The target is a PLAT domain-containing protein from Streptomyces. The site lies mostly on its beta strands and the loops beside them, where exposed aromatic side chains sit among lysines and arginines.

Target sequence: MRIGRVVAGTMALAATIMATSESAAAGVTPRIGSDHTYSGRQNTPSVPLHKGIGVAQRQYRIAVYTGNKEDAGTDANVYITINGTRGFVKHKLDNSENNFERGKTDRFTLGLRDVGRIKSITIRHDNSGKKPGWYLNRVTINANAKFYCNRWLAKDEDDHRTWVKLQRA

The starting design is a helical minibinder of 82 residues: MSEEDEEIALALYASFEGAEDSAEFKAFLNYLMNEEGLSLRRIRRVMTEMAYNNPKDDDFDESDEENILDFLRDEEAEREAA

Backbone model:
């Protein structure tokens, strides 16, 4: 009963601020009673307005280096969280190319909330597709922020995780 | 861990999963503190207990857990410094 009010209150707050389709009404939908990763918040007609109101934006030029090892690439969906001195942003890493192939460097240019000085990142994949395991060499952001990995993000290799948190070198 | 605390933790995971950035997640934290009367210390304790008592099988939930705990630690430190 009480926790149901908390969940309902959260949904109401998020829906009010981001008022759009059904997705906006469930924009910060708690996982309680839900089976899905929620992505519908971005359907608000004011998503650009919400992101721009009172919040500095910054360009992030992200380069992701997949190692040159057998089966290093992945067909899974890949996500990044960028943690900085003023908060974090989260984004799916996808572009028009066939991303995360063996020995490939994938580049993404994203306009997102300014997190201040970048401290760390989290790189993760959803282990989907035929060859989900991925050997991540490193990530760079805006050339000067470097994050070294040099291990598998895979259920059956190294630390058996499909995610890693990397501190800025 | 009480049923109420477990529901608080699950709501934090859901809020973090849905948030595009820390401002959205922080809005949920402020709701919990201002409207539900939870202290940031209790919220952090709840997440710590969830992490300790409920090892995750889902790597996304595990990565989210670490990021939530790191954010809460930094937020508490920032508020104490202010």
């Amino acid at each position: 009963m009480r926790i149901g009010r908390v969940v309902a209150g959260t949904m109401a707050l998020a829906a009010t601020i981001m008022a759009t389709s059904e997705s906006a009404a469930a924009g910060v939908t708690p996982r309680i009673g839900s089976d899905h990763t929620y992505s519908g918040r971005q359907n608000t007609p004011s998503v650009p307005l919400h992101k721009g109101i009172g919040v500095a934006q910054r360009q992030y030029r992200i380069a992701v280096y997949t190692g040159n090892k057998e089966d290093a690439g992945t067909d899974a969906n890949v996500y990044i969280t960028i943690n900085g001195t003023r908060g974090f942003v989260k984004h799916k890493l996808d572009n028009s190319e066939n991303n995360f192939e063996r020995g490939k460097t994938d580049r993404f240019t994203l306009g997102l909330r300014d997190v201040g000085r970048i401290k760390s990142i989290t790189i993760r994949h959803d282990n989907s597709g035929k060859k989900p395991g991925w050997y991540l060499n490193r990530v760079t952001i805006n050339a000067n922020a470097k994050f070294y990995c040099n291990r598998w993000l895979a259920k059956d290799e190294d630390d058996h995780r499909t995610w890693v948190k990397l501190q800025r070198a | 861990m009480s049923e109420e605390d477990e529901e608080i933790a699950l709501a934090l995971y859901a809020s973090f999963e849905g948030a595009e950035d820390s401002a959205e997640f922080k809005a949920f934290l402020n709701y919990l503190m201002n409207e539900e009367g939870l202290s940031l210390r209790r919220i952090r304790r709840v997440m710590t207990e969830m992490a300790y008592n409920n090892p995750k099988d889902d790597d996304f939930d595990e990565s989210d857990e670490e990021n939530i705990l790191d954010f809460l630690r930094d937020e508490e430190a920032e508020r104490e410094a202010a």

Every structure and binding outcome here is a computational prediction, with no laboratory measurement behind it.

In the starting model, the binder's helix 1, helix 2 and the loop between them meet the target strand carrying Phe88 and Lys90. Its acidic helix 4 lies across the target's Arg124, Trp163 and Lys165. Each candidate makes one or more substitutions in the parent sequence, meaning the best binder so far, and is compared with it.

## Glu7Asp + Ala14Val

What happens when helix 1 takes Glu7Asp + Ala14Val, at positions with no steady hold on the target?

The pair is predicted to destabilize the complex. Asp7 grazes the target's Val6 and Val7, and Val14 rests against its Ile32. The binder also shifts, and its Asn67 loses a hydrogen bond to target Lys165. The new contacts may come at the expense of the existing fit, though neither substitution can be singled out.

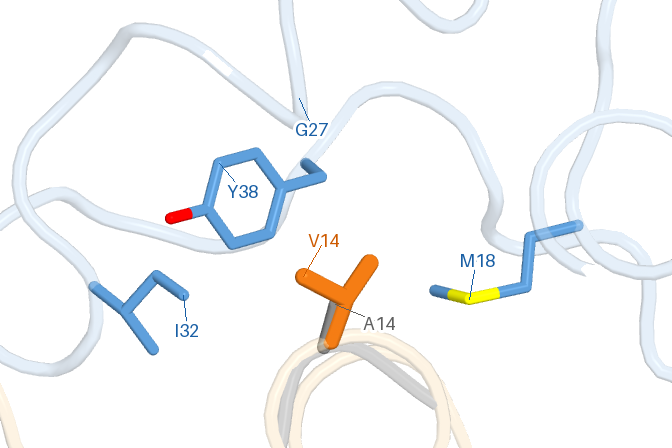
Ala14Val near target Met18, Gly27, Ile32 and Tyr38, with the old binder overlaid on the new pose, the old side chain gray, the new one orange and target residues blue. Only one of the repeated predictions is pictured each time, with dashes for its possible hydrogen bonds; a bond that most other predictions lack is treated as absent in the text.

## Asp21Asn

Binder loop residue Asp21 lies against the target's Val89 and forms a salt bridge with its Arg113. What does Asp21Asn do by keeping the shape and removing the charge?

Predicted affinity decreases sharply. The binder adopts a different pose in which Asn21 has no lasting target contact. The salt bridge may help position the loop in this particular sequence, although that need not make it essential in every context.

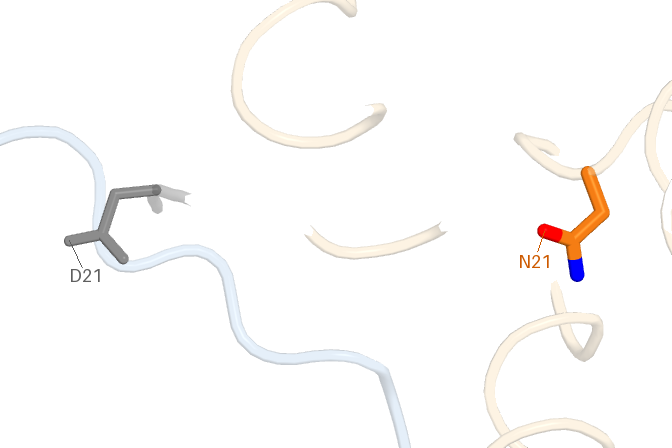
Asp21Asn, with the old binder overlaid on the new pose and no target residue near enough to draw.

## Phe25Tyr

Phe25, in helix 2, leans on the target's Phe88. How does Phe25Tyr, which adds a hydroxyl to the ring, fare?

This candidate is predicted to bind more weakly. Tyr25 still meets Phe88, in a shifted pose, so the contacts offer no clear explanation. One possibility is that a polar hydroxyl suits this nonpolar spot poorly.

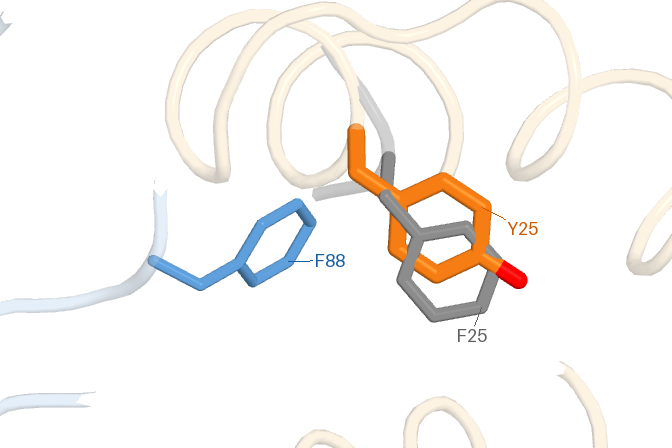
Phe25Tyr beside target Phe88.

## Asp59Leu

In helix 4, Asp59 forms a salt bridge with target Lys155, hydrogen bonds to the side chain and backbone of target Thr162, and touches target Trp163. What comes of Asp59Leu, a nonpolar replacement of similar size?

The calculation disfavors it. Leu59 makes no steady contact, and the binder moves so that its Phe28 meets target Ala14. Leucine's side chain can neither pair with a charge nor accept hydrogen bonds, which probably accounts for the loss.

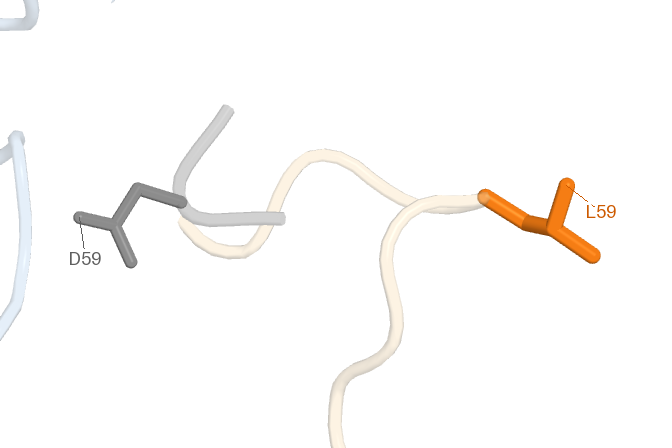
Asp59Leu, with the old binder superimposed on the new pose and no target residue within drawing range.

## Leu10Val + Phe16Met

Leu10 has no regular target partner, while Phe16 lies against the target's Phe88 and Lys90 and hydrogen bonds to that lysine through its backbone. How does helix 1 respond to Leu10Val + Phe16Met?

The combination is predicted to be strongly deleterious. Met16 keeps the Phe88 contact and the hydrogen bond but loses the packing against Lys90. As the pose shifts, binder Val10 and Phe28 reach target Val6 and Ile17, respectively, while binder Ala19 and Asn67 lose their hydrogen bonds to target Lys90 and Lys165. A flexible methionine may support this region less well than a flat ring, but Val10 could also contribute.

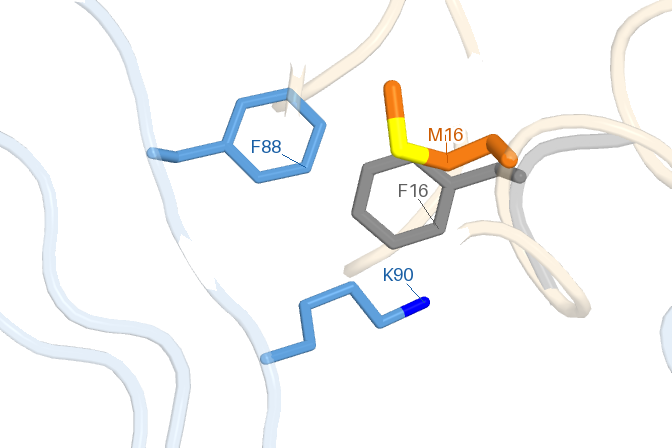
Phe16Met with target Phe88 and Lys90.

## Asp21Leu

What if Asp21Leu puts a hydrophobic side chain where the binder's aspartate touches target Val89 and pairs with target Arg113?

Predicted affinity decreases. The binder docks differently, leaving Leu21 without a consistent partner. As with asparagine, removing the charge from the starting sequence may unsettle the loop's placement.

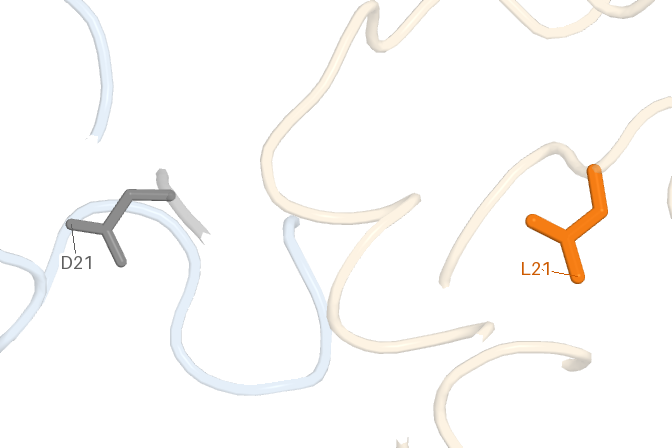
Asp21Leu, with the old binder laid over the new pose and no target residue close enough to show.

## Asp61Glu

Asp61 sits in helix 4 without steadily engaging the target. Does Asp61Glu, which lengthens it by a methylene group, make a difference?

The substitution is predicted to stabilize the complex, and it joins the parent sequence. Glu61 has no steady target contact either, so direct interactions do not explain the gain. The pose shifts, and since glutamate generally suits helices better than aspartate does, it may steady the helix that presents its neighbors to the target.

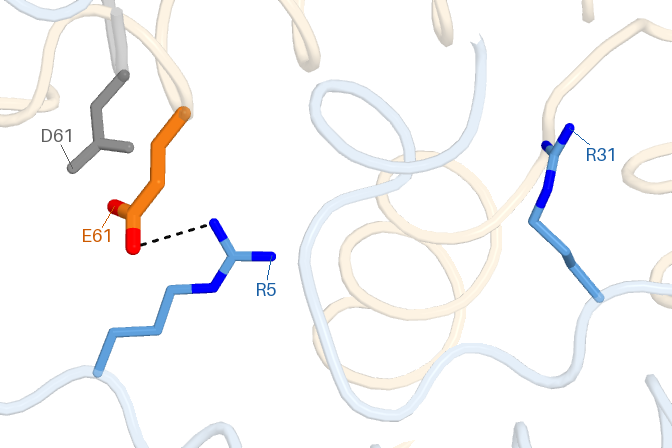
Asp61Glu with target Arg5 and Arg31.

## Phe28Val + Ser63Leu

Phe28 in helix 2 has no stable target contact, whereas Ser63 in helix 4 hydrogen bonds to target Arg124 and touches target Trp163. What is the effect of Phe28Val + Ser63Leu?

This candidate is predicted to bind much more weakly. Val28 remains unengaged, and Leu63 presses against the target's Thr122, Arg124 and Trp163 without the hydrogen bond. The shifted binder gains contacts with target Arg86 and Gly87, but its Glu17 and Glu62 lose hydrogen bonds to target Lys90 and Trp163, and its Glu66 leaves target Lys165. Leucine may crowd a snug polar site, though Val28 could also disturb the binder's own packing.

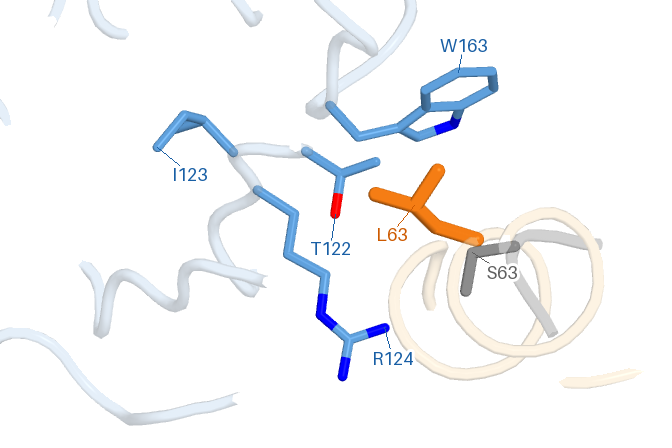
Ser63Leu among target Thr122, Ile123, Arg124 and Trp163.

## Asp21Asn + Lys26Leu

Asp21 contacts the target's Val89 and Arg113, and Lys26 in helix 2 has no steady partner. With Glu61 in place, how does Asp21Asn + Lys26Leu turn out?

Predicted affinity increases, and both substitutions enter the parent sequence. In a shifted pose, Asn21 stays against Val89 and Arg113 without a salt bridge, while Leu26 makes no lasting target contact. The charge at position 21 is evidently dispensable here, even though Asp21Asn alone is strongly disfavored in the starting design. Leu26, Glu61 or both may help hold the binder in place, but these comparisons cannot tell which.

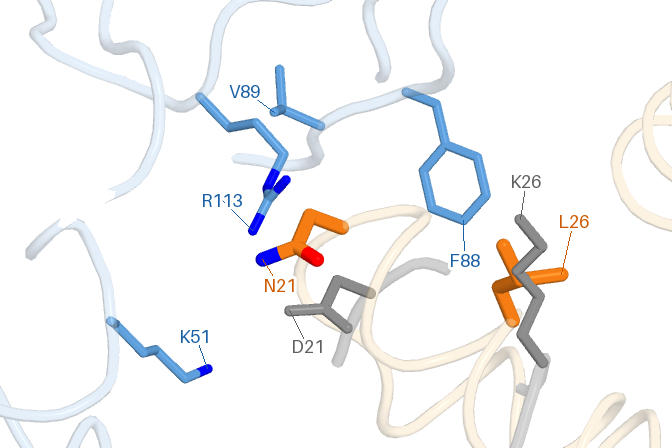
Asp21Asn + Lys26Leu with target Lys51, Phe88, Val89 and Arg113.

## Ser63Ala + Asn67Asp

Ser63 hydrogen bonds to target Arg124 beside Trp163, and one helical turn along, Asn67 hydrogen bonds to target Thr122 and Lys165. Where does Ser63Ala + Asn67Asp lead?

The pair is strongly disfavored by the calculation. The binder cannot be placed reliably, so there are no new contacts to read. Alanine lacks serine's hydroxyl and aspartate lacks asparagine's hydrogen bond donor, so the polar network may suffer at both positions.

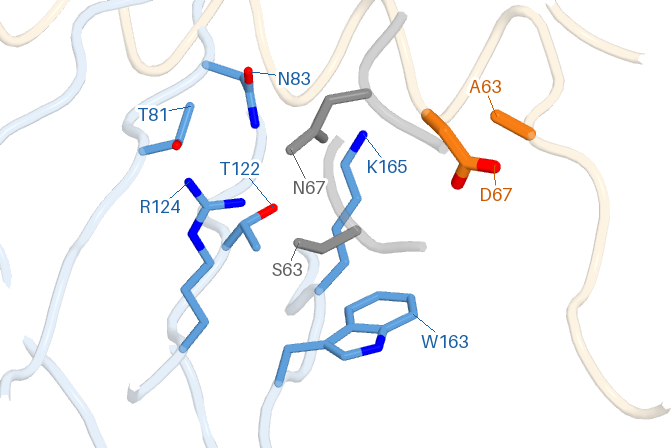
Ser63Ala + Asn67Asp overlaid on the earlier pose, with target Thr81, Asn83, Thr122, Arg124, Trp163 and Lys165.

## Phe16Thr + Asp58Leu

Phe16 rests on the target's Phe88 and Lys90, while Asp58, in the loop before helix 4, has no regular contact. What follows from Phe16Thr + Asp58Leu?

Together they are predicted to destabilize the complex severely. In a different pose, Thr16 touches Phe88 but loses Lys90, and Leu58 just brushes target Ile3. Threonine is small and a poor helix former, making it a plausible cause, although its effect is not separated from that of Leu58.

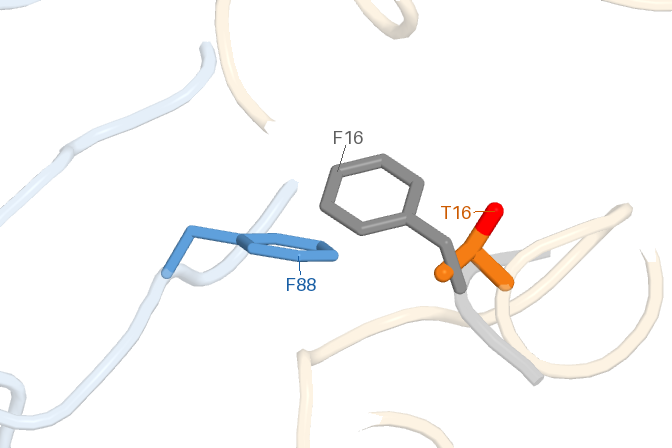
Phe16Thr beside target Phe88, with the old binder overlaid on the new pose.

## Phe60Val

Phe60 in helix 4 nestles among the target's Tyr79, Arg124, His125 and Asp126, with its backbone hydrogen bonded to that arginine. How does the smaller side chain of Phe60Val compare?

It is predicted to be deleterious. The binder takes another pose, and Val60 retains only the packing against Arg124. Valine is probably too short to cover the surface that the ring spans.

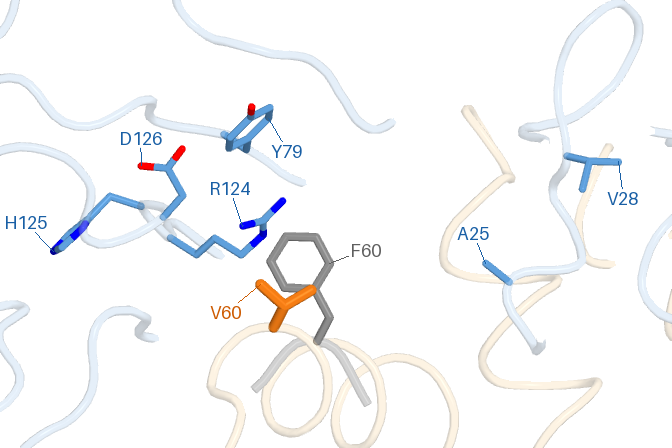
Phe60Val with target Ala25, Val28, Tyr79, Arg124, His125 and Asp126.

## Glu66His

Glu66, also in helix 4, lies along the target's Trp163 and Lys165. What does Glu66His change?

The substitution is predicted to be about neutral, and the parent sequence keeps its glutamate. His66 touches the same residues despite a shift in pose, suggesting that this position contributes surface contact more than charge.

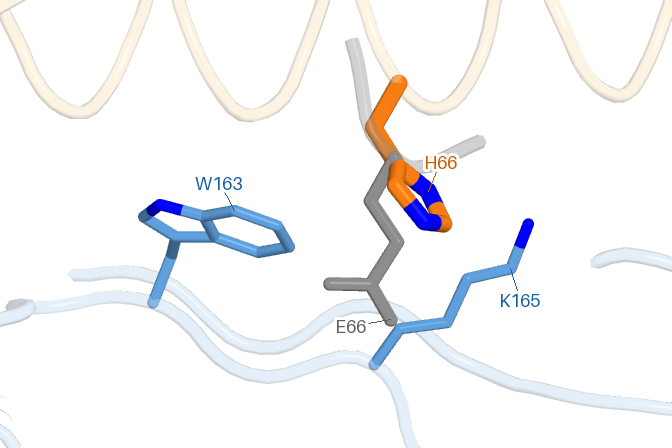
Glu66His next to target Trp163 and Lys165.

## Phe16Gln

What happens when Phe16Gln, on its own, puts a polar amide in place of the ring that meets target Phe88 and Lys90?

Predicted affinity decreases steeply. The binder settles into a different pose, with Gln16 holding on to nothing in the target. This isolates position 16, and because glutamine is comfortable in helices, the missing aromatic surface is the likely cause.

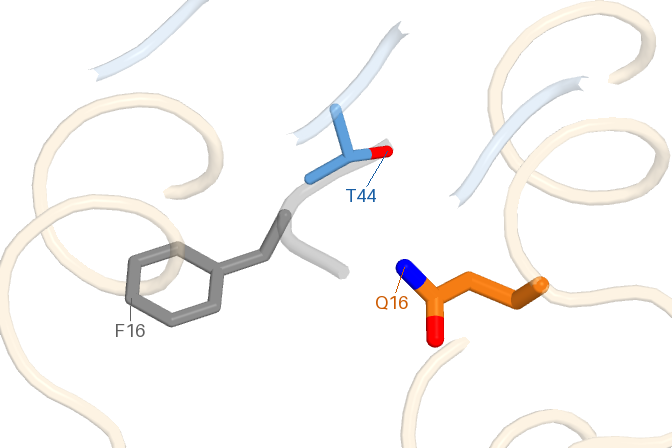
Phe16Gln near target Thr44, with the old binder superimposed on the new pose.

## Ser63Ala

How does Ser63Ala fare alone, given that the binder's serine hydrogen bonds to target Arg124 and touches target Trp163?

The candidate is predicted to bind more weakly. The pose shifts, and Ala63 keeps the Trp163 contact but loses the hydrogen bond, pointing to a useful role for the hydroxyl. The penalty is smaller than for Ser63Ala + Asn67Asp in the same parent sequence, which suggests that Asp67 adds a cost in that pair.

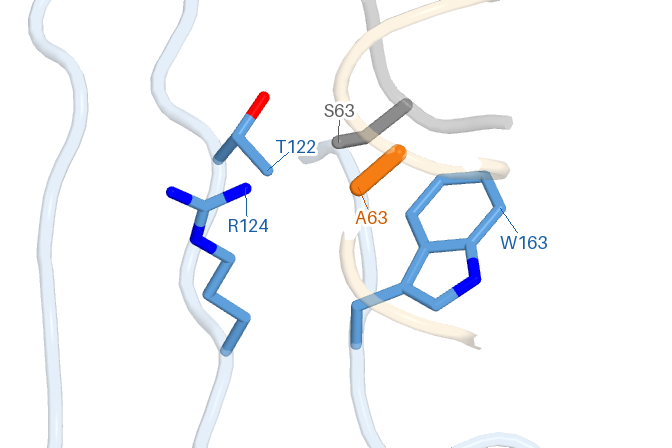
Ser63Ala with target Thr122, Arg124 and Trp163.

## Glu24Met

Glu24 in helix 2 makes no sustained contact with the target. What does trading its charge for a hydrophobic chain, Glu24Met, bring?

The calculation disfavors it heavily. Met24 finds target Ala14, and in the shifted pose binder Glu4 meets target Ile3, while binder Leu29 and Asn30 meet target Leu49. Meanwhile, the binder's Phe16 loses its hold on target Phe88 and Lys90. The added hydrophobic surface may encourage a competing arrangement that sacrifices this anchor.

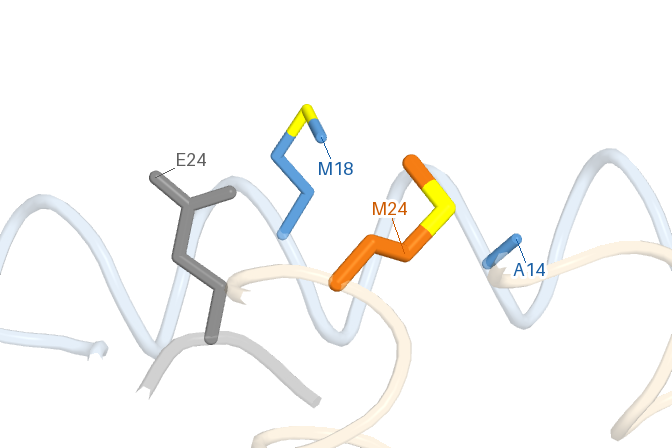
Glu24Met near target Ala14 and Met18, with the old binder laid over the new pose.

## Glu24Arg + Phe60Leu

Glu24 has no steady partner, while Phe60 contacts the target's Tyr79, Arg124, His125 and Asp126. What is the result of Glu24Arg + Phe60Leu?

This pair is predicted to be highly deleterious. The binder docks differently, and neither new residue engages the target consistently. Leucine, like valine, may be a poor stand-in for the ring, and a positive charge may suit this basic site badly, but their shares cannot be separated.

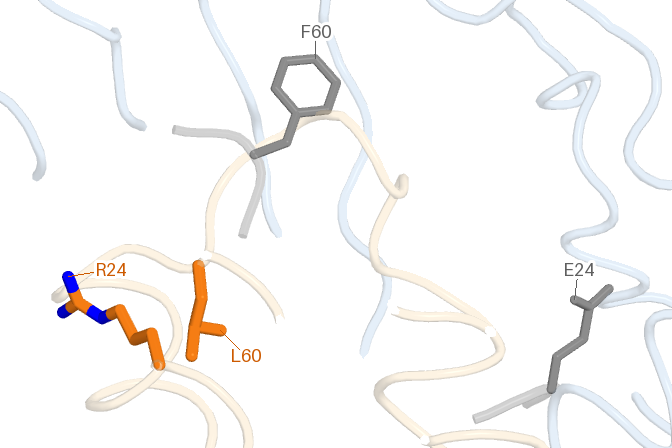
Glu24Arg + Phe60Leu, with the old binder overlaid on the new pose and no target residue near enough to draw.

## Tyr31Trp

Tyr31 in helix 2 has no lasting target contact. What does enlarging its ring system with Tyr31Trp do?

It is predicted to destabilize the complex greatly. No reliable pose emerges, so contacts cannot explain the result. The bulkier side chain might interfere with how the binder's helices fit together.

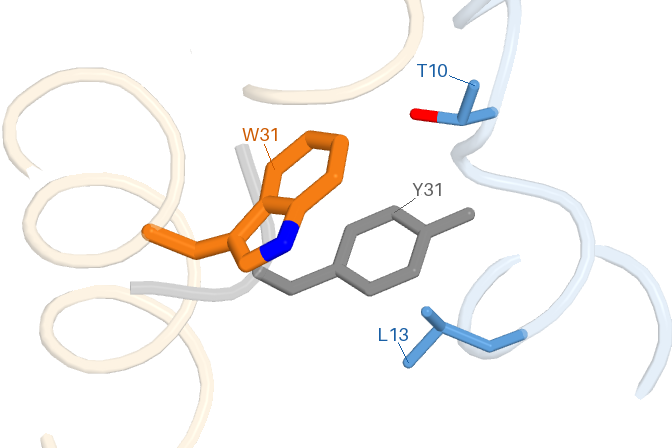
Tyr31Trp overlaid on the earlier pose, with target Thr10 and Leu13.

## What this target wants from a binder

The best design carries Asp21Asn + Lys26Leu + Asp61Glu: MSEEDEEIALALYASFEGAENSAEFLAFLNYLMNEEGLSLRRIRRVMTEMAYNNPKDDDFEESDEENILDFLRDEEAEREAA

It is strongly favored over the starting design by the calculation, and its interface is modelled with confidence.

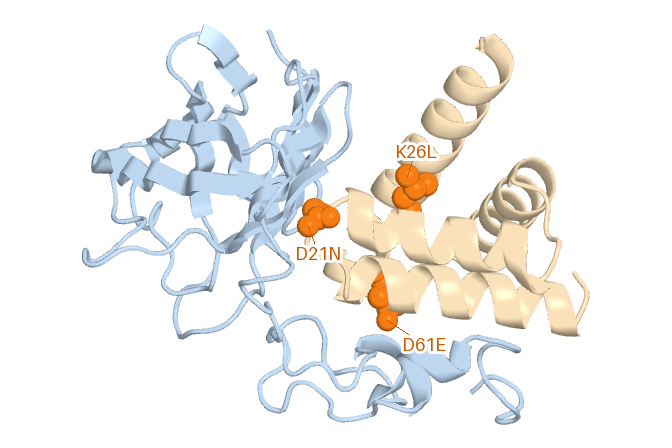
The whole final complex, with the target pale blue, the binder pale orange and the side chains changed by Asp21Asn + Lys26Leu + Asp61Glu as orange spheres.

The predictions favor a phenylalanine anchor on each part of the site. Binder Phe16 lies against target Phe88 and Lys90, with binder Phe25 and Phe71 also gathered around Phe88, while the backbones of binder Glu20 and Ser22 hydrogen bond to that strand. Binder Phe60 covers the target's Tyr79 and its stretch from Arg124 to Asp126.

Along helix 4, the favored design answers the target's positive charges with acids. Binder Asp59, Glu62, Asp64, Asp70 and Asp74 pair with target Lys155, Arg161, Arg124, Lys165 and Lys119, respectively, though only Asp59 is tested by substitution. The calculation also prefers a small hydrogen-bonding serine at binder position 63 and, less directly, asparagine at 67. Position 66 accepts glutamate or histidine, and position 21 accepts asparagine in the company of Leu26 and Glu61.

The predictions argue against shrinking the aromatic anchors, adding a hydroxyl to Phe25, or making Asp59 or Ser63 nonpolar. Positions without target contacts also call for care, as Glu24Met and Tyr31Trp show. The predicted gains come from substitutions at the margins of the interface that leave its aromatic anchors and the polar network of helix 4 in place.